Editing a minibinder against a ChrR-like cupin

The target is a ChrR-like cupin domain-containing protein from unclassified Candidatus Rokubacteria, and the binder is a helical miniprotein of 89 residues.

Target sequence: MTAPPVSLYVDPASRAWVERRPGVHWKTLWEEGDRRAVLIRYDAGAVIPRHRHLGDEQIWVLEGAVSDDTGVCRAGAYARRPPGCVHTVTSKDGALVVALMSGSTEPC

Starting design: MSSKEYYIFLSKRMIEVLKEGLRRLRAGELSEQEKEALREQTRIVREDIEAYMARNPKLEPEEEELIKETLRLIALIREELERQARAAQ

In silico complex, binder last:
């Protein structure tokens, strides 16, 4: 028997960006098993090539916009990539996004 | 743009990113957190290469050269990270 868990507070300023793909940078906010929350910065012109989501992804756009072939998610808006979703993601003018993710993606 | 053309384009850009990371590492410009991020970056990039080769068993000469250059940069970065870690012990 243990005490109930408490809130997690994260100061992203104390973490470094990891440029996982050219122009796409991550800061992990928390991670538990295959689930994670990540702050993602897209440089202007960044592209994540065509990929399939094996898990679920929810994003909230804080600044700028991200697009795929079916729509645009602008600042203040939300998008969900359900398991099996296939798309190419672009950000013409750059973006800052919070993502909640499970599982992985695979190139296709 | 084809999958191979896109891979070539992004690989050239990633090589420049890694070169800058190595330069900064050697110059003593990275915090301990930034060194750990750089180590993670090299792991991710190597995994991407492995996945690409598995999906594309026939590599064009340009792809082979870019993969070789990328792996050389990764090795140099990891060697320097190891050297600096030993010096700190």
């Amino acid at each position: 028997m243990t005490a109930p868990p408490v809130s997690l507070y994260v100061d992203p300023a104390s973490r470094a960006w990891v440029e996982r793909r050219p122009g796409v940078h991550w800061k992990t906010l928390w991670e538990e098993g295959d689930r994670r929350a990540v702050l993602i910065r897209y440089d202007a012109g960044a592209v994540i090539p065509r990929h399939r989501h094996l898990g679920d992804e929810q994003i909230w756009v804080l600044e700028g916009a991200v697009s795929d072939d079916t729509g645009v998610c602008r600042a203040g808006a939300y998008a969900r990539r359900p398991p099996g979703c296939v798309h190419t993601v672009t950000s013409k003018d750059g973006a800052l996004v919070v993502a909640l993710m499970s599982g992985s993606t695979e190139p296709c | 743009m084809s999958s191979k053309e896109y891979y070539i384009f992004l690989s050239k850009r990633m090589i420049e990113v890694l070169k800058e990371g190595l330069r900064r590492l050697r110059a003593g410009e990275l915090s301990e957190q930034e060194k750990e991020a750089l180590r993670e970056q090299t792991r991710i990039v190597r995994e991407d290469i492995e996945a690409y080769m598995a999906r594309n068993p026939k590599l064009e000469p340009e792809e082979e050269e870019l993969i070789k250059e990328t792996l050389r940069l990764i090795a140099l970065i990891r060697e320097e990270l190891e050297r600096q870690a030993r010096a700190a012990q």

Two binder helices face the target. On helix 1, Tyr6, Leu10, Arg13, Met14 and Val17 cover a patch formed by target Glu19, Arg21, Pro22, Val47 and Pro49. On helix 2, Gln33 and Gln41 hydrogen bond to the target backbone at Ser14 and Glu19 respectively, Ile44 rests on target Arg20, and Arg55 reaches target Pro107.

Every structure and binding outcome here is computed rather than measured. Each design is made from the best one so far, the incumbent, and compared with it.

1. I44E puts a glutamate on helix 2, where isoleucine lies against target Arg20. So here's the deal with this variant: it is predicted to bind much worse. No reliable bound arrangement emerges. An acid beside an arginine looks attractive, but any charge pairing apparently fails to make up for the lost nonpolar packing.

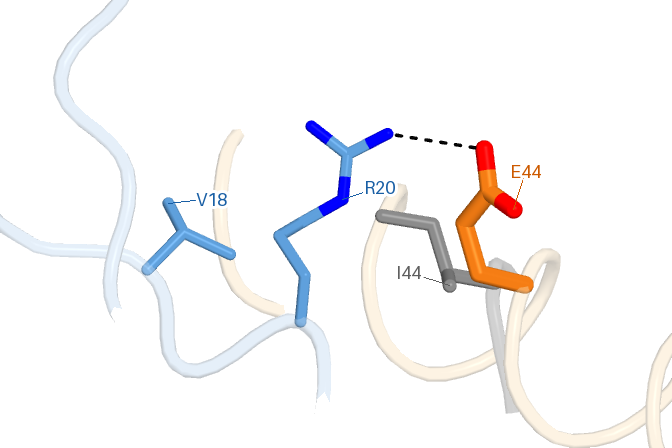
I44E beside target Val18 and Arg20, with the old side chain in gray, the new one in orange and target residues in blue. Only one of the repeated predictions is pictured each time, with dashes for its possible hydrogen bonds; some don't hold up in repeat predictions, and the text doesn't count them.

2. Y6M, M14V and R55L alter three contacts: Tyr6 with target Val47 and Pro49, Met14 with target Arg21 and Pro22, and Arg55 with target Pro107. Together they sharply weaken predicted binding, and the binder's placement becomes uncertain. Valine is shorter than methionine and less suited to a helix, which may contribute, but the three effects cannot be separated.

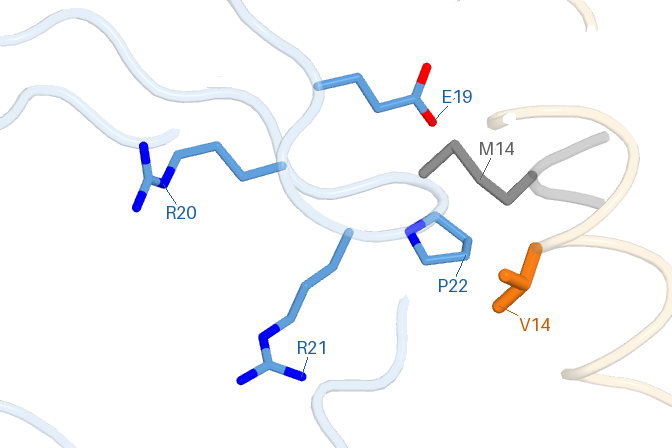
M14V with target Glu19, Arg20, Arg21 and Pro22.

3. L10F enlarges a helix 1 leucine that touches target Pro22 and Pro49. Carrying it, the binder is expected to attach about as firmly, so the incumbent stays. The ring keeps both prolines and adds target Val47, while binder Ala37 meets target Ala16. The extra contact brings no clear benefit.

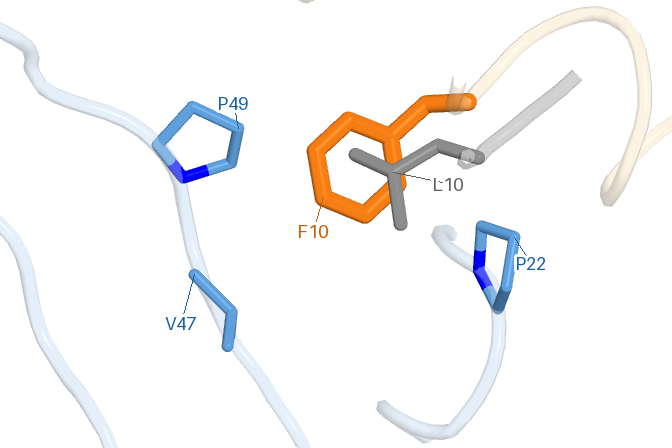
L10F with target Pro22, Val47 and Pro49.

4. M14E replaces the methionine against target Arg21 and Pro22, and D48E lengthens a helix 2 aspartate that grazes target Arg20 and Arg21. Owing to this pair, the modelled complex weakens greatly and has no dependable geometry. Despite the nearby arginines, partly burying a charge at binder position 14 may be costly, though the longer acid could also matter.

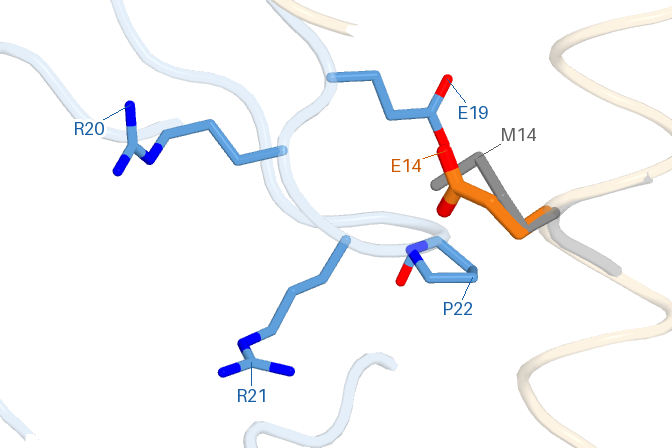
M14E laid onto the earlier design's pose, near target Glu19 through Pro22.

5. Y6V, E40L and Q41I replace a ring on target Val47 and Pro49, an acid skimming target Val18 and Arg20, and an amide bonded to target Glu19. What they do to predicted binding is weaken it severely. The binder cannot be placed with confidence. One suspect is Q41I, since isoleucine's side chain cannot form a hydrogen bond.

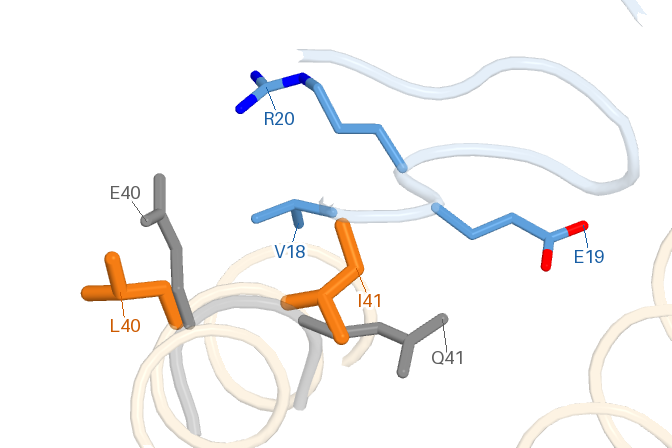
Q41I and E40L overlaid on the earlier pose, with target Val18, Glu19 and Arg20.

6. A37L, E40Q and I44T all fall on helix 2. Ala37 lightly brushes target Ala16 through Val18, Glu40 skims target Val18 and Arg20, and Ile44 leans on that arginine. This variant is predicted to bind far worse, with no convincing fit. Leucine might crowd the target, or threonine might offer too little nonpolar surface.

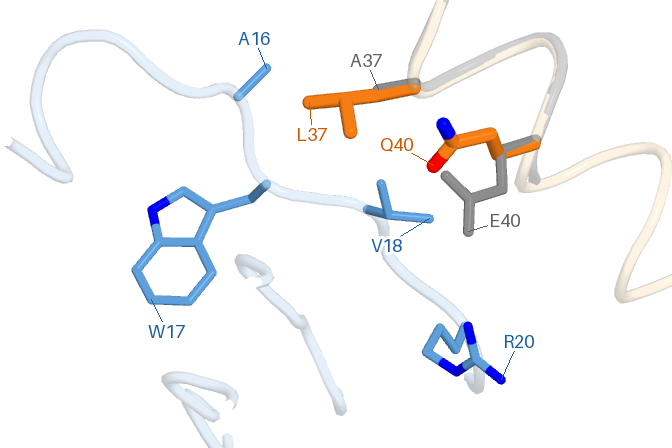
A37L and E40Q placed on the earlier pose, with target Ala16, Trp17, Val18 and Arg20.

7. L10V, M14R and R55D change the leucine on target Pro22 and Pro49, the methionine on target Arg21 and Pro22, and the arginine on target Pro107. The trio greatly weakens computed binding, leaving no trustworthy contacts to inspect. Repulsion between binder Arg14 and the target's arginines is one plausible cause among several.

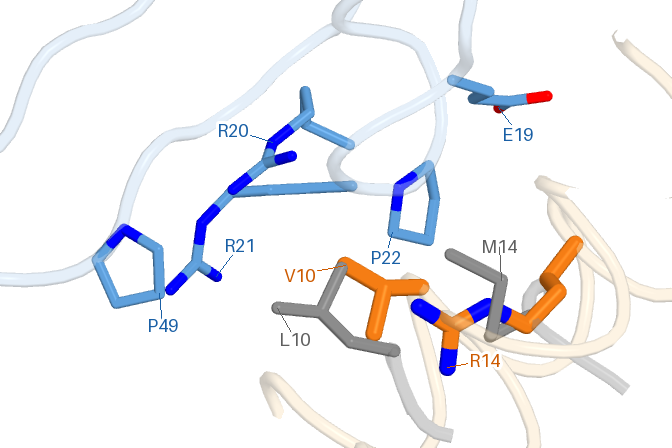
M14R and L10V with target Glu19 through Pro22 and Pro49.

8. R55M removes the charge from the helix 2 side chain resting on target Pro107. With this edit, the binder is predicted to hold on with roughly equal firmness, and the starting design remains the incumbent. Methionine lies against the same proline, suggesting that this contact does not need a positive charge.

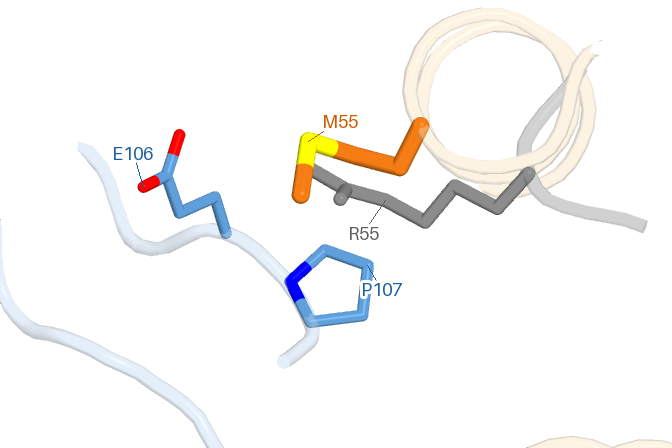
R55M beside target Glu106 and Pro107.

9. Y6V shrinks the residue on target Val47 and Pro49, while D48Q neutralizes the aspartate at the fringe of target Arg20 and Arg21. Owing to these edits, the modelled complex strengthens, and both enter the new incumbent. Binder Val6 keeps only target Pro49, and Gln48 hydrogen bonds to the backbone of target Arg20. Glutamine's longer reach probably permits that bond, but this design alone cannot assign the credit.

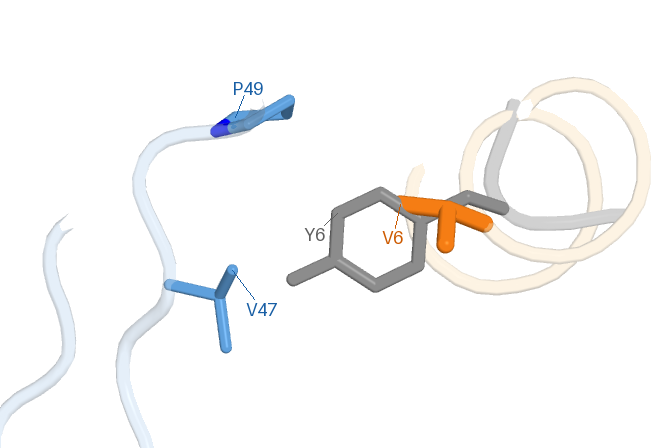
Y6V with target Val47 and Pro49.

10. Q48D restores aspartate in place of the glutamine bonded to the backbone of target Arg20. What it does to predicted binding is leave it about as is, so the incumbent keeps Gln48. Aspartate again only grazes target Arg20 and Arg21. The hydrogen bond therefore looks dispensable, which points toward Y6V as the source of the previous gain, although the contacts do not explain why.

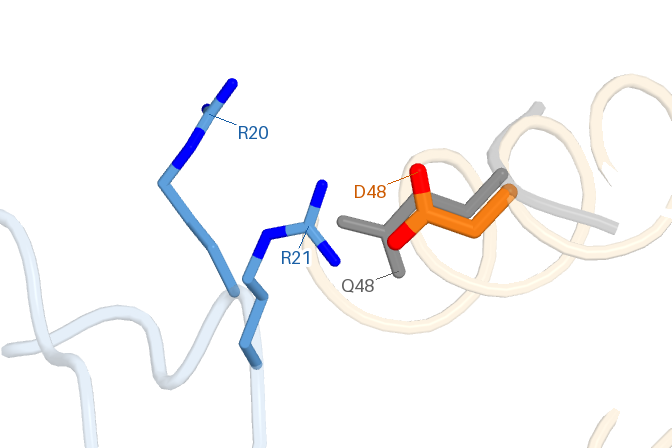
Q48D beside target Arg20 and Arg21.

11. L10Y swaps in tyrosine for a leucine that now packs only against target Pro49. Here's the deal with this one: it is predicted to bind better, and it becomes the incumbent. Tyr10 spans target Val47 and Pro49, while binder Ala37 and Gln41 pick up target Ala16 and Val18. Broader packing may help, but phenylalanine also reached Val47 without a gain, so the hydroxyl or the changed surroundings may matter.

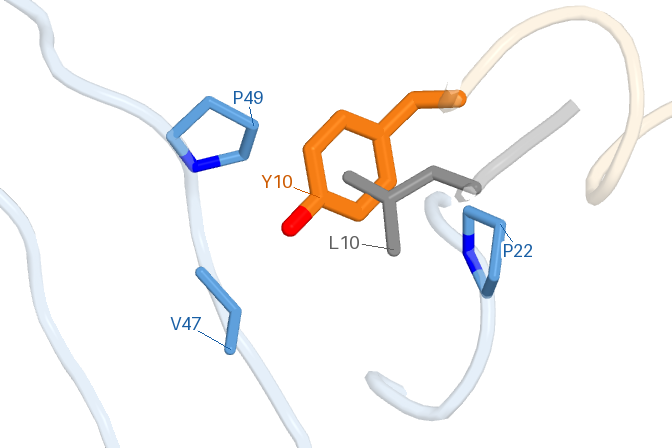
L10Y with target Pro22, Val47 and Pro49.

12. I44F puts an aromatic ring where isoleucine meets target Arg20. The edit weakens predicted binding by a wide margin. Phe44 still packs only on that arginine, and binder Gln48 loses its backbone bond, though binder Arg55 gains one to target Pro107. In this setting, the extra bulk seems to disturb the fit without finding new partners.

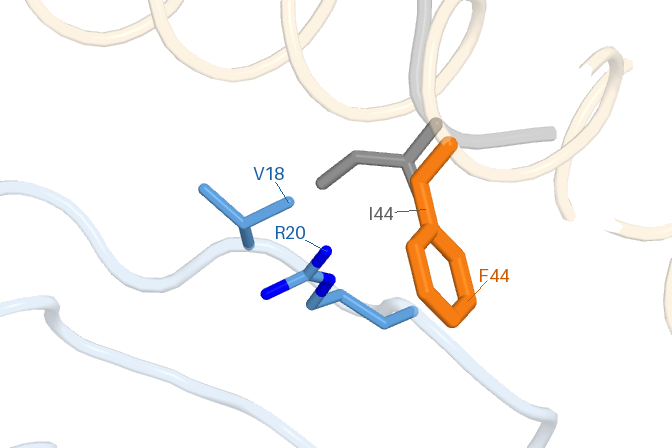
I44F beside target Val18 and Arg20.

13. E40R, Q41T and I44L rework the middle of helix 2, where Glu40 touches target Val18, Gln41 engages target Val18 and Glu19, and Ile44 covers target Arg20. Carrying all three, the binder is expected to attach far less firmly, and its position is unresolved. Threonine may be too short for the bond to the Glu19 backbone, and the new arginine may repel target Arg20.

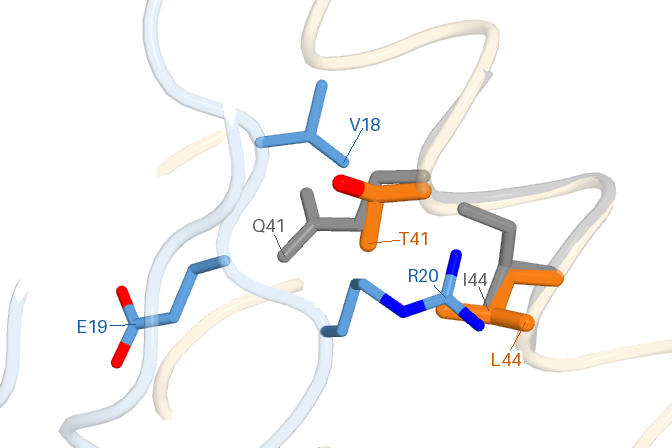
I44L and Q41T superimposed on the earlier pose, with target Val18, Glu19 and Arg20.

14. R13M and V17I change helix 1 residues that sit on target Pro22 and Glu19 respectively. Owing to the two edits, the computed complex weakens drastically, and no credible docking remains. Losing a positive charge near target Glu19 could hurt, as could pressing a larger side chain against it.

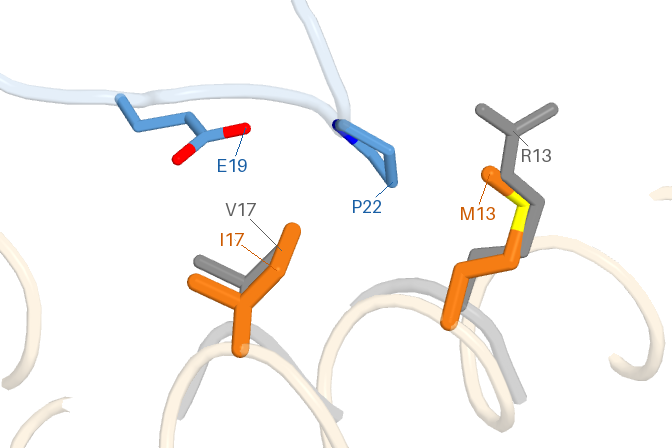
V17I and R13M with target Glu19 and Pro22.

15. R55V shortens the side chain lying on target Pro107. Its predicted effect is to leave binding much as it was, and the incumbent stands. Valine hardly reaches the proline, and binder Ala37 loses contact with target Ala16. Taken with R55M, this suggests that binder position 55 contributes little.

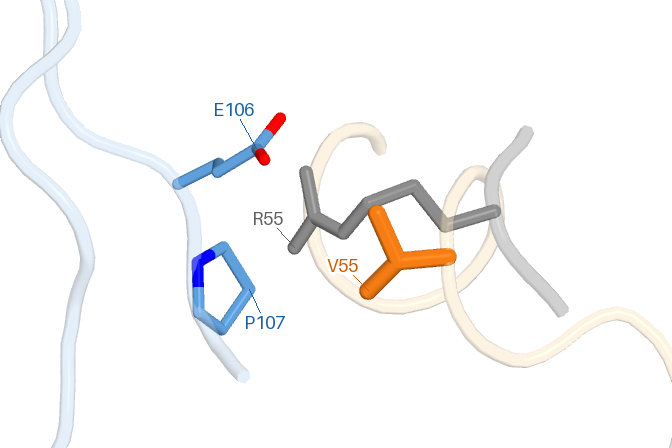
R55V beside target Glu106 and Pro107.

16. V6Y, I44F and Q48D replace the valine on target Pro49, the isoleucine on target Arg20 and the glutamine bonded to that arginine's backbone. So here's the deal with this combination: it is predicted to bind far better, and all three edits carry forward. Phe44 now nestles against target Val18, Arg20 and Trp26, Asp48 forms salt bridges with target Arg20 and Arg21, and Tyr6 touches target Pro49. Elsewhere, binder Phe9 meets target Pro22, Arg13 forms a salt bridge with target Glu19, and Glu40 hydrogen bonds to target Thr28. Binder Tyr10 leaves target Val47 and Pro49, and Met14 eases off target Arg21. Since I44F alone was very costly and Q48D was neutral in an earlier incumbent, the edits probably cooperate, reseating the binder so that ring and acid both find partners.

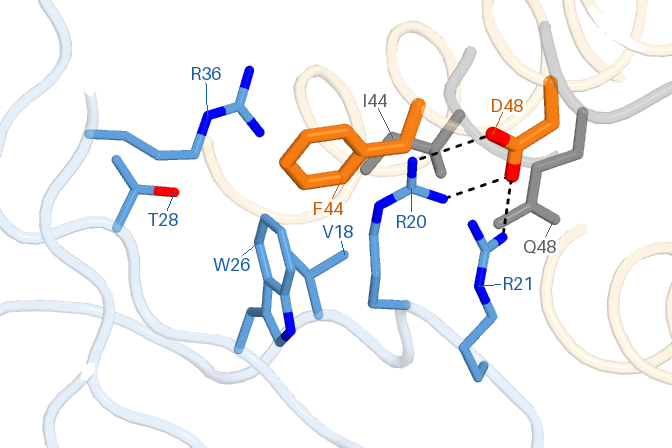
I44F and Q48D with target Val18, Arg20, Arg21, Trp26, Thr28 and Arg36.

17. A37T, R43K and D48N alter the alanine on target Ala16, the arginine paired with target Glu31 and close to target Arg36, and the aspartate bridging target Arg20 and Arg21. What they do to modelled binding is weaken it greatly, leaving the arrangement in doubt. Neutral asparagine cannot keep the salt bridges, a likely cost, though the bulkier threonine and shorter lysine may share the blame.

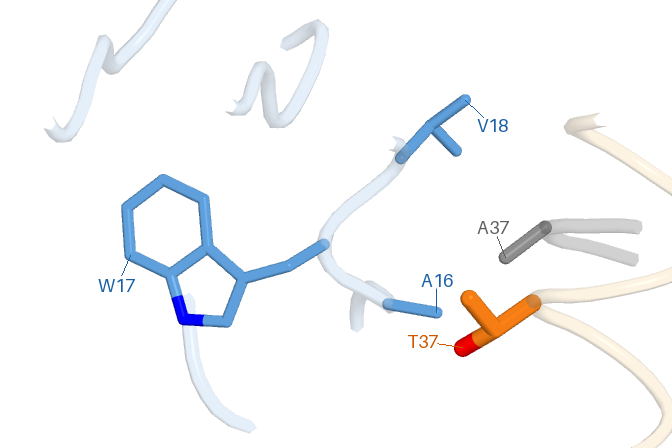
A37T with target Ala16, Trp17 and Val18.

18. M14R replaces a methionine that now only brushes target Glu19, Arg21 and Pro22. Carrying it, the binder is predicted to attach much less firmly. Arg14 brings its positive charge close to target Arg20 and Arg21. That repulsion probably outweighs the new contacts from binder Tyr10, which bonds to the backbone of target Arg20 and touches target Arg21.

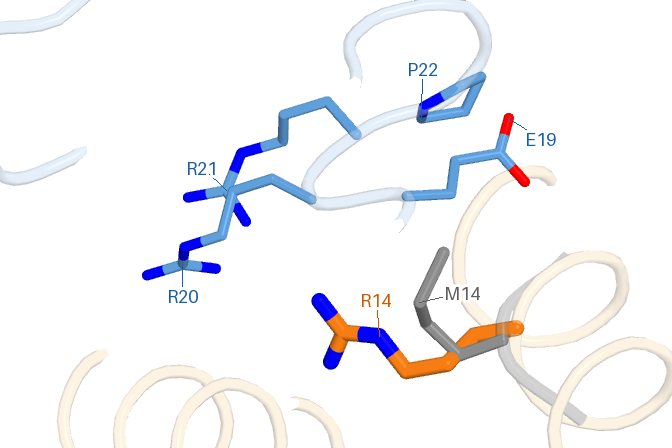
M14R with target Glu19, Arg20, Arg21 and Pro22.

The best overall is design 16, predicted to bind far better than the start. Because binder positions 6 and 48 return to their original residues, its only net edits are L10Y and I44F.

Final design: MSSKEYYIFYSKRMIEVLKEGLRRLRAGELSEQEKEALREQTRFVREDIEAYMARNPKLEPEEEELIKETLRLIALIREELERQARAAQ

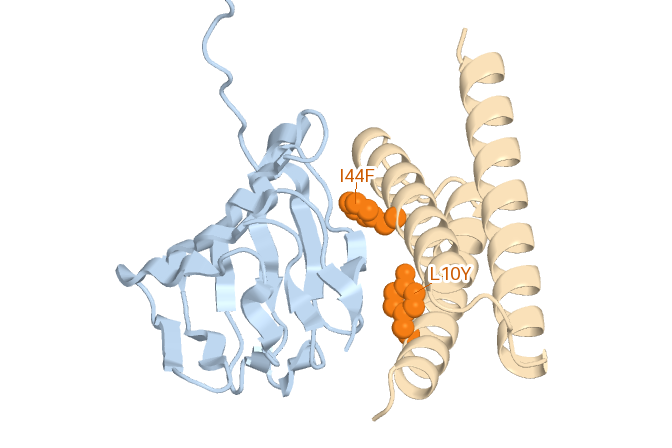
The whole final complex, with the target in pale blue, the binder in pale orange and side chains that differ from the start as orange spheres.

So what does this target want? The predictions favor a binder that covers target Val18 through Pro22 with nonpolar packing and complementary charge. On helix 2, that means phenylalanine at 44 against target Val18, Arg20 and Trp26, together with aspartate at 48 facing target Arg20 and Arg21. The ring is favored alongside binder Tyr6 and Asp48, and strongly disfavored alongside Val6 and Gln48.

Around that center, the favored binder keeps a small Ala37, hydrogen bonding side chains in Glu40 and Gln41, and arginines at 13 and 43 for target Glu19 and Glu31, although none of these is tested alone. On helix 1, the rings of Tyr6 and Phe9 cover target prolines, and tyrosine at 10 helps when introduced, even though its packing later disappears. Binder position 55 tolerates arginine, methionine or valine.

The clearest things to avoid, as modelled, are a positive charge at binder position 14 and glutamate at 44. Every design that replaces binder Met14 or Gln41 fares much worse, mostly in company with other edits, so the predictions favor keeping both.